A nanobody against a bacterial NIPSNAP domain

A glutamate, lying in a strand just two places along from a lysine, gave this site its character. The target was a bacterial NIPSNAP domain-containing protein, and the binder a nanobody of 120 residues. Every structure and binding verdict here came from computation rather than experiment.

The target sequence was: MAKEYQLRMYDVAEGKMDDFLAIFPAVVEARRSVGFDVVGVWTIPEENKFVWIVSTEAPGGIDALADAYHASPLRAAIHPEPASFLDKIETVSMQAVAF

The starting nanobody was: EVQLVESGGGLVQPGGSLRLSCAASGFTISTYTMAWFRQAPGKEREFVAESKTSGIKGYGASVVGRFTMSRDDSKNTVYLQMNSLRAEDTAVYYCAAASRGSSVFDADYWGQGTLVTVSS

Folding the sequences together gives this model.
Amino acid sequence: MAKEYQLRMYDVAEGKMDDFLAIFPAVVEARRSVGFDVVGVWTIPEENKFVWIVSTEAPGGIDALADAYHASPLRAAIHPEPASFLDKIETVSMQAVAF
Amino acid sequence: EVQLVESGGGLVQPGGSLRLSCAASGFTISTYTMAWFRQAPGKEREFVAESKTSGIKGYGASVVGRFTMSRDDSKNTVYLQMNSLRAEDTAVYYCAAASRGSSVFDADYWGQGTLVTVSS
């Protein structure tokens, strides 16, 4: 199966983790509505970081679904804006390792 | 002589797009973290984007979803595609290069900048 995976790492703004966690379920709903699978979601409390992994088997992969997500009505309806709770977003493509 | 030369800045209306380029000479970008910063009048220099040698791309939260950084090692050049531009994106945009293990905030090399103005 040609599944694509992306690691997403967020630097959460000081004092904003609870606010971000409160809005995050709406982000998941919007991501899933365009075809993302959510593999897992974590925090690193000592570093005020939020980390999650998404995947897809959809044609065009992560990039095509990211475009659809940012254009979607569900994403547009999210308030407050999720990025307002963040300082930085890092992403990287990952390859699965069989074992 | 090491140089980073930015280009592609200009005047654009809100909602418009620009593509910035940063051409490097005197070194090979393939072993550097390349980054974009911006500085608006009266403000501190702000991190915009980075592309690490590991393949990690980072974006300031205010630009994520709108800006895309890329690199072309064969041309020794990095790019910043800026879409859905807003008045608050008005700034001088700088290219920076940091050696592996160094922070882009303490980059070894900086360009002189290219002005982006977003106004109606």

Numbering ran sequentially along each chain, without an antibody scheme. Our glutamate was target E90, and its neighbour K88. The binder's CDR2 lay along their strand, with E50 paired to K88, K52 paired to E90, and the backbones of K57 and Y59 hydrogen bonded to target T91 and I89. From the framework, F47 rested on target K88, V64 on I89, and A61 on L86 and D87, with a backbone hydrogen bond to D87. Each mutant was built on the best design so far, the incumbent, and compared with it.

We begin with G55I, at a CDR2 glycine that only grazed target T91 and V92. In its presence, predicted binding appeared diminished. The complex could not be modelled reliably, so we can only guess that a stiff, branched side chain suited this spot poorly.

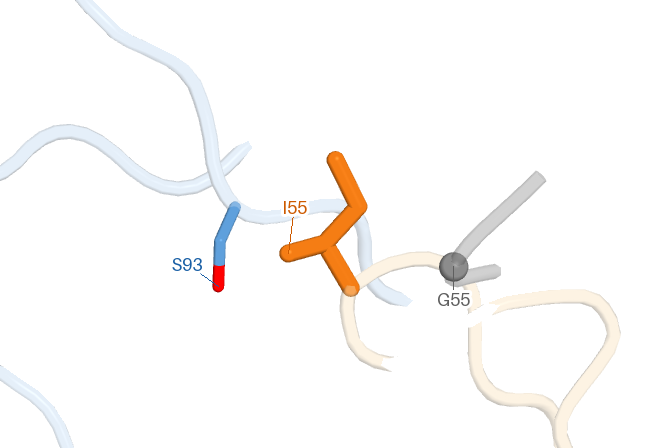
G55I beside target S93, with the old side chain in gray, the new one in orange and target residues in blue. In every panel, a dashed line is a polar contact in that particular model; the text counts only contacts that most of the models share.

D106G removed a CDR3 aspartate that had no lasting contact with the target. For this mutant, predicted affinity stayed about level. Glycine made no contact either, suggesting the charge contributed little, and the incumbent stayed.

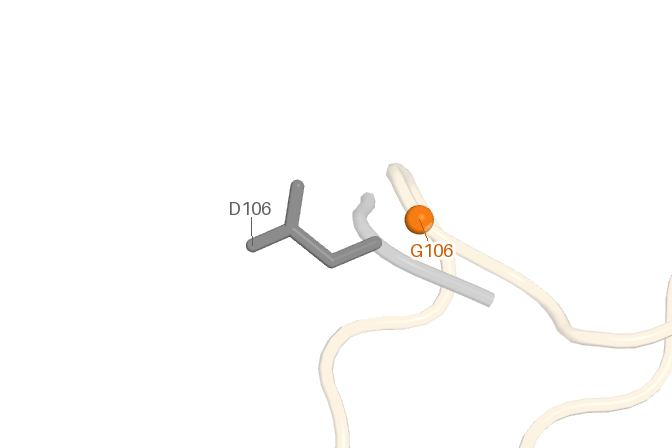
D106G, with no target residue near enough to draw.

K52I replaced the CDR2 lysine that formed a salt bridge with target E90. Modelled binding worsened, and no dependable pose emerged. Isoleucine has nothing to offer a carboxylate, so losing the bridge was the likely cause.

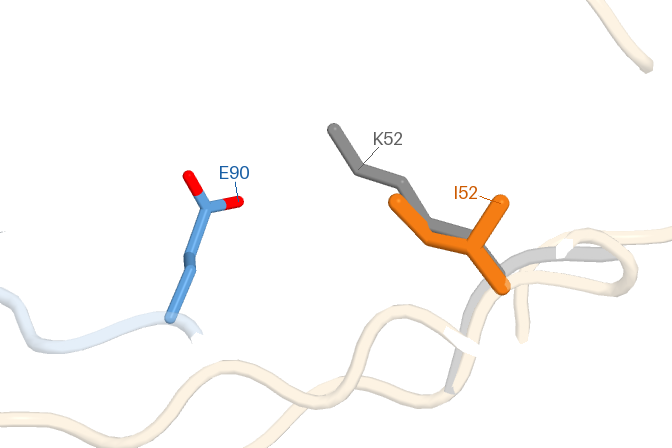
K52I with target E90.

E50R reversed the charge of the CDR2 glutamate that bridged to target K88 while sitting near the like charge of E90. With this substitution, predicted binding appeared greatly diminished. The pose was uncertain, but arginine would presumably have traded attraction to K88 for repulsion, amid positive charge that already included binder K52.

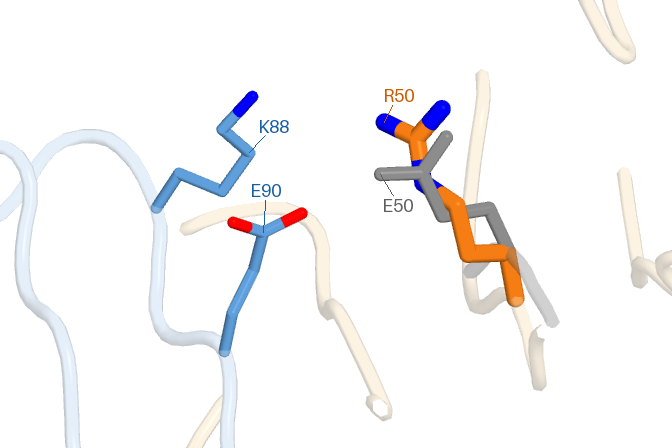
E50R with target K88 and E90.

K52R offered target E90 an arginine in place of its lysine partner. Predicted affinity fell relative to the incumbent, and the placement of the binder became unreliable. Positive charge alone was apparently insufficient; perhaps the broad guanidinium group could not fit where lysine's compact tip did.

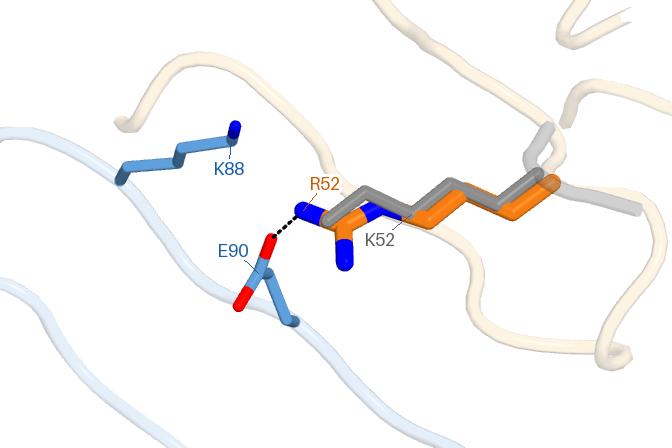
K52R with target K88 and E90.

G55R put a long, charged side chain on the glycine that skimmed target T91 and V92. Computed binding improved, and this mutant became the incumbent. R55 made a backbone hydrogen bond with target S93 and lay against S93 and Q95. It probably helped by extending the strand pairing, with a flexible side chain suited to those polar neighbours.

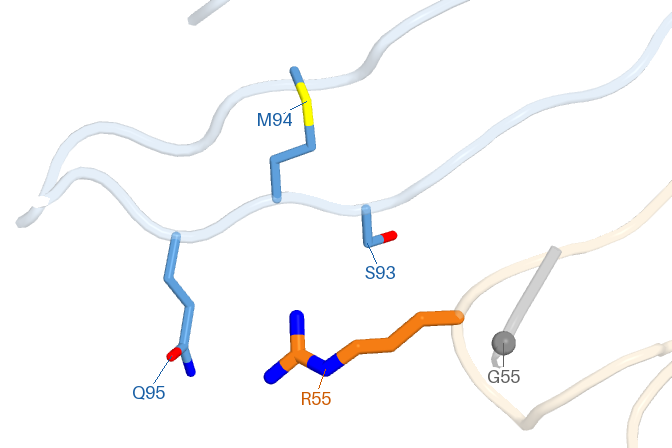
G55R with target S93, M94 and Q95.

E50W/I56N changed both the partner of target K88 and a CDR2 isoleucine that rested on target E90 and V92. In their presence, predicted binding appeared sharply diminished, without a trustworthy pose. Tryptophan could not keep the salt bridge, and asparagine offered V92 less nonpolar surface, but their effects could not be separated.

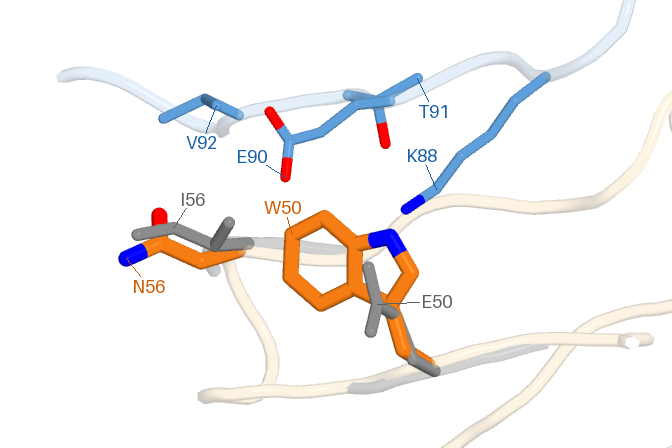
E50W/I56N, laid onto the earlier design's pose, with target K88, E90, T91 and V92.

K52T put a small polar residue in place of the lysine bridging to target E90. For this mutant, predicted affinity fell. T52 had no persistent contact, and binder E50 no longer sat close to E90. Threonine was presumably too short, and lacked the charge, to stand in for lysine.

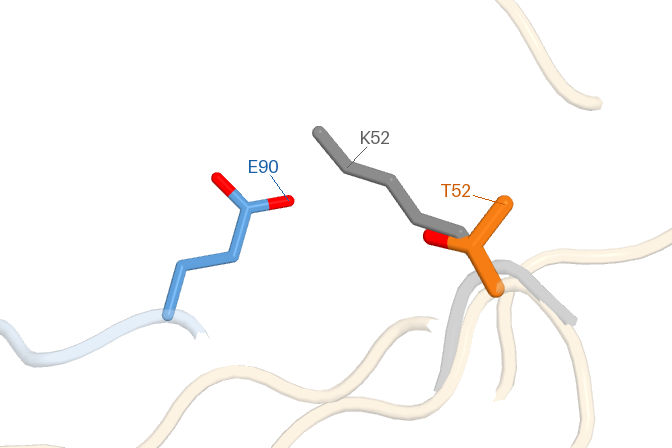
K52T with target E90.

Y59H altered the CDR2 tyrosine whose backbone bonded to target I89. Modelled binding held, and the incumbent stayed. Histidine kept the same hydrogen bond, as we might expect of a contact made by the main chain.

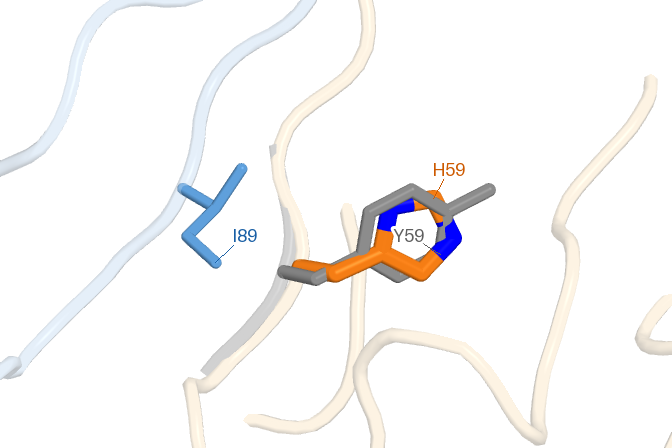
Y59H with target I89.

K52R/Y59W combined substitutions at the lysine paired with target E90 and the tyrosine bonded to I89. With both present, predicted binding appeared diminished. W59 kept the backbone bond and leaned on I89, while R52 found no steady partner. Since K52R had also lost ground alone, the missing salt bridge was the likelier explanation.

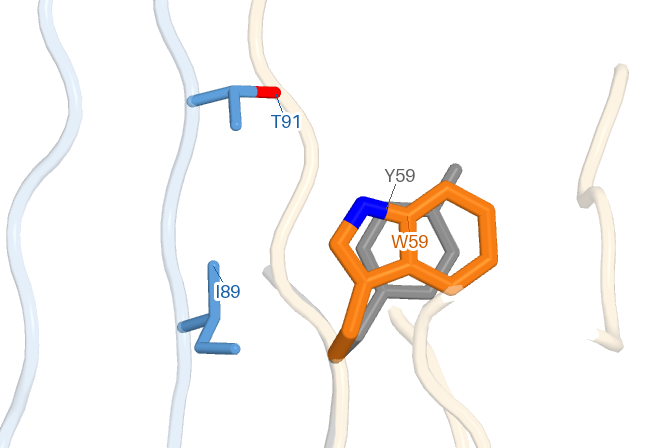
Y59W, from the double mutant, with target I89 and T91.

F105G stripped the ring from a CDR3 phenylalanine that had no regular contact with the target. Predicted affinity rose, and this mutant became the incumbent. G105 did not engage the target either, so the contacts left the gain unexplained.

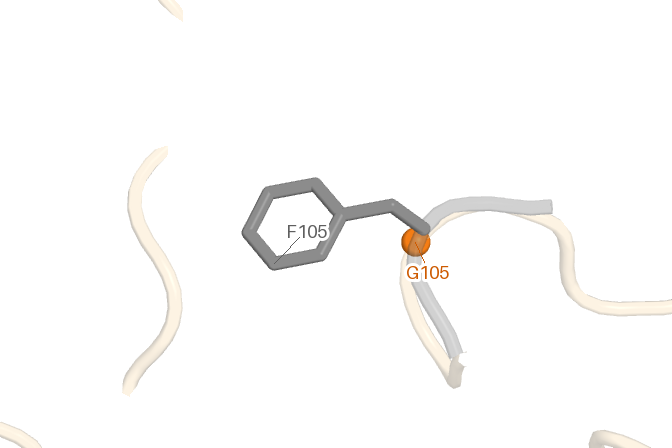
F105G, with no target residue within drawing range.

R55Q/I56H changed neighbours in CDR2: the arginine, by now bonded to and resting on target S93 alone, and the isoleucine lying over E90 and V92. Computed binding improved, giving us a new incumbent. Q55 preserved the S93 contacts, while H56 stayed against V92 and hydrogen bonded to E90. A ring that can both cover a valine and donate to a carboxylate plausibly suited this mixed surface, though neither substitution was tried alone.

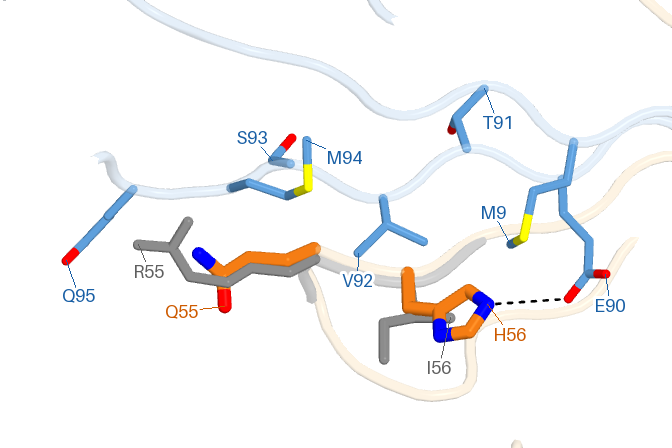
R55Q/I56H with target M9, E90, T91, V92, S93, M94 and Q95.

R100Y replaced a CDR3 arginine that made no sustained contact with the target. In its presence, predicted binding appeared diminished. Y100 made none either, and the only difference was that binder H56 now also pressed on target E90, which hardly explained the loss.

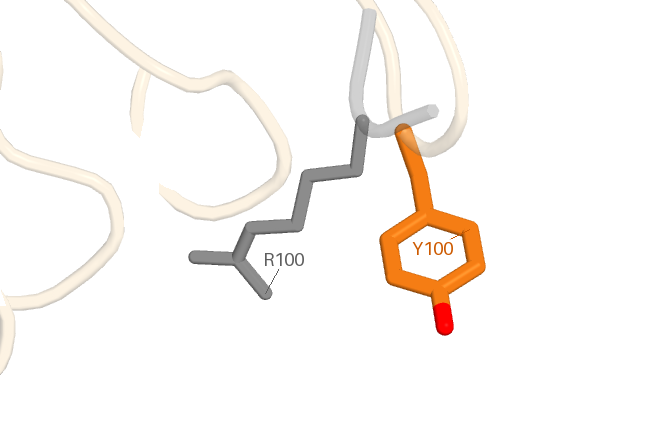
R100Y, with no target residue close enough to show.

Y59W, this time alone, enlarged the residue whose backbone bonded to target I89. Predicted affinity stayed about level, and the incumbent remained. Tryptophan kept the bond and added packing against I89 and T91, but the extra surface seemed to buy little.

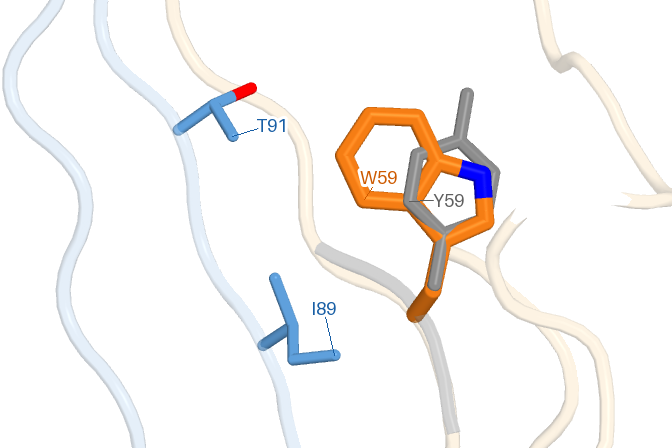
Y59W with target I89 and T91.

D108E lengthened a CDR3 aspartate with no stable target contact. Modelled binding held. The glutamate kept the charge and likewise found no partner, which probably explained the indifference, and it was not carried forward.

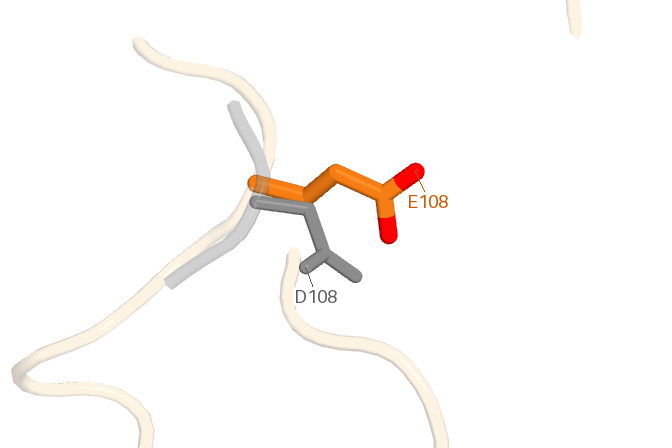
D108E, with no target residue near enough to appear.

Q55V/G58L changed the glutamine against target S93 and a CDR2 glycine that just brushed K88, I89 and E90. With this pair, predicted binding appeared greatly diminished. V55 retained the S93 contacts, L58 pressed on K88 and E90, and binder H56 gained packing on E90. But the salt bridges from E50 and K52 were gone, and E50 no longer lay near E90. Leucine may have crowded the charged partners apart, though valine could have contributed to the loss.

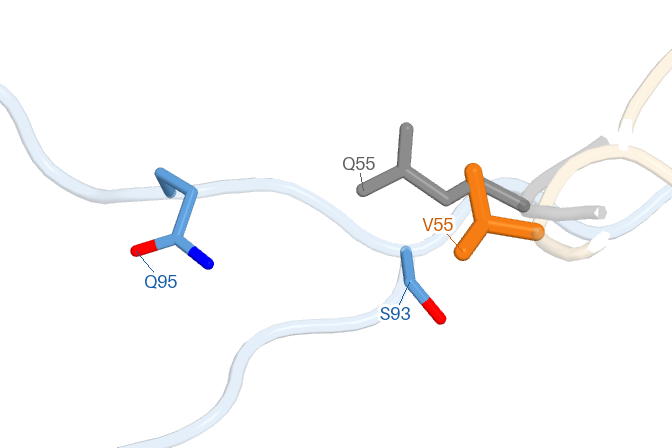
Q55V, from the double mutant, with target S93 and Q95.

G58V changed only that glycine, tucked close to target K88, I89 and E90. For this mutant, predicted affinity fell. Valine lay on K88 and E90, H56 again gained packing on E90, and E50 and K52 lost the same contacts as before. This supported the inference that bulk at position 58 displaced the salt bridges.

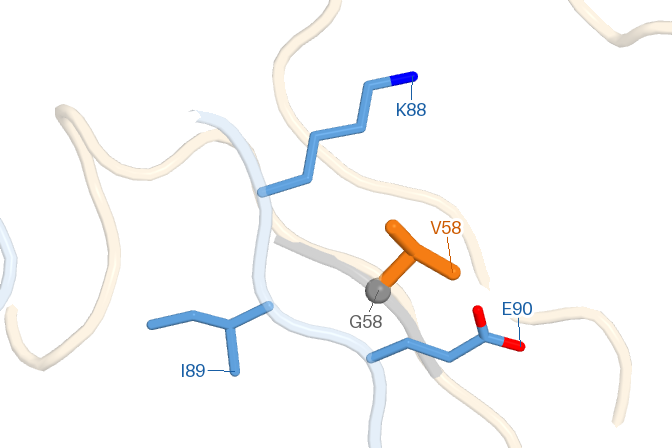
G58V with target K88, I89 and E90.

The best design overall therefore carried G55Q/I56H/F105G. It was predicted to bind far better than the start, with a confidently modelled interface in which binder A61 also reached target A83.

Its sequence was: EVQLVESGGGLVQPGGSLRLSCAASGFTISTYTMAWFRQAPGKEREFVAESKTSQHKGYGASVVGRFTMSRDDSKNTVYLQMNSLRAEDTAVYYCAAASRGSSVGDADYWGQGTLVTVSS

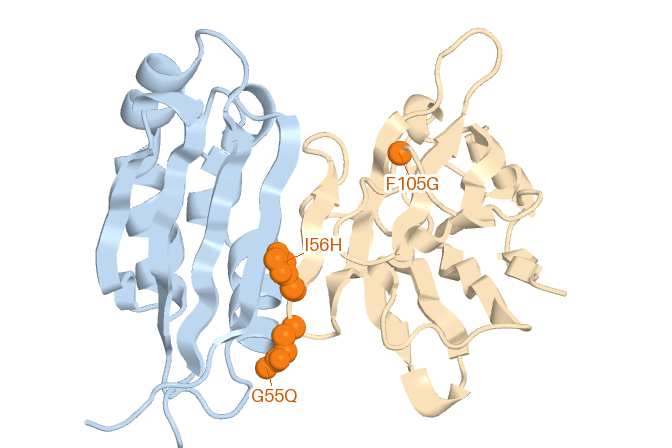
The final complex, with the target in pale blue, the binder in pale orange and side chains that differ from the start as orange spheres.

So what did this target want? The predictions favored a binder that paired its backbone with target D87, I89, T91 and S93, through positions 61, 59, 57 and 55, with F47 and V64 packing alongside, although those framework residues were never varied. They favored glutamate at 50 for target K88, lysine specifically at 52 for target E90, and glycine at 58, apparently to leave those pairs room. At 55 they favored a long, flexible polar side chain, arginine or glutamine, and at 56, in company with Q55, a histidine serving both E90 and V92. Position 59 accepted each aromatic ring tried. In CDR3 they preferred glycine at 105 and arginine over tyrosine at 100, for reasons the contacts did not reveal. What they argued against was isoleucine at 55, charge reversal at 50, any tested replacement of K52, and nonpolar bulk at 58 that gained packing at the cost of the salt bridges.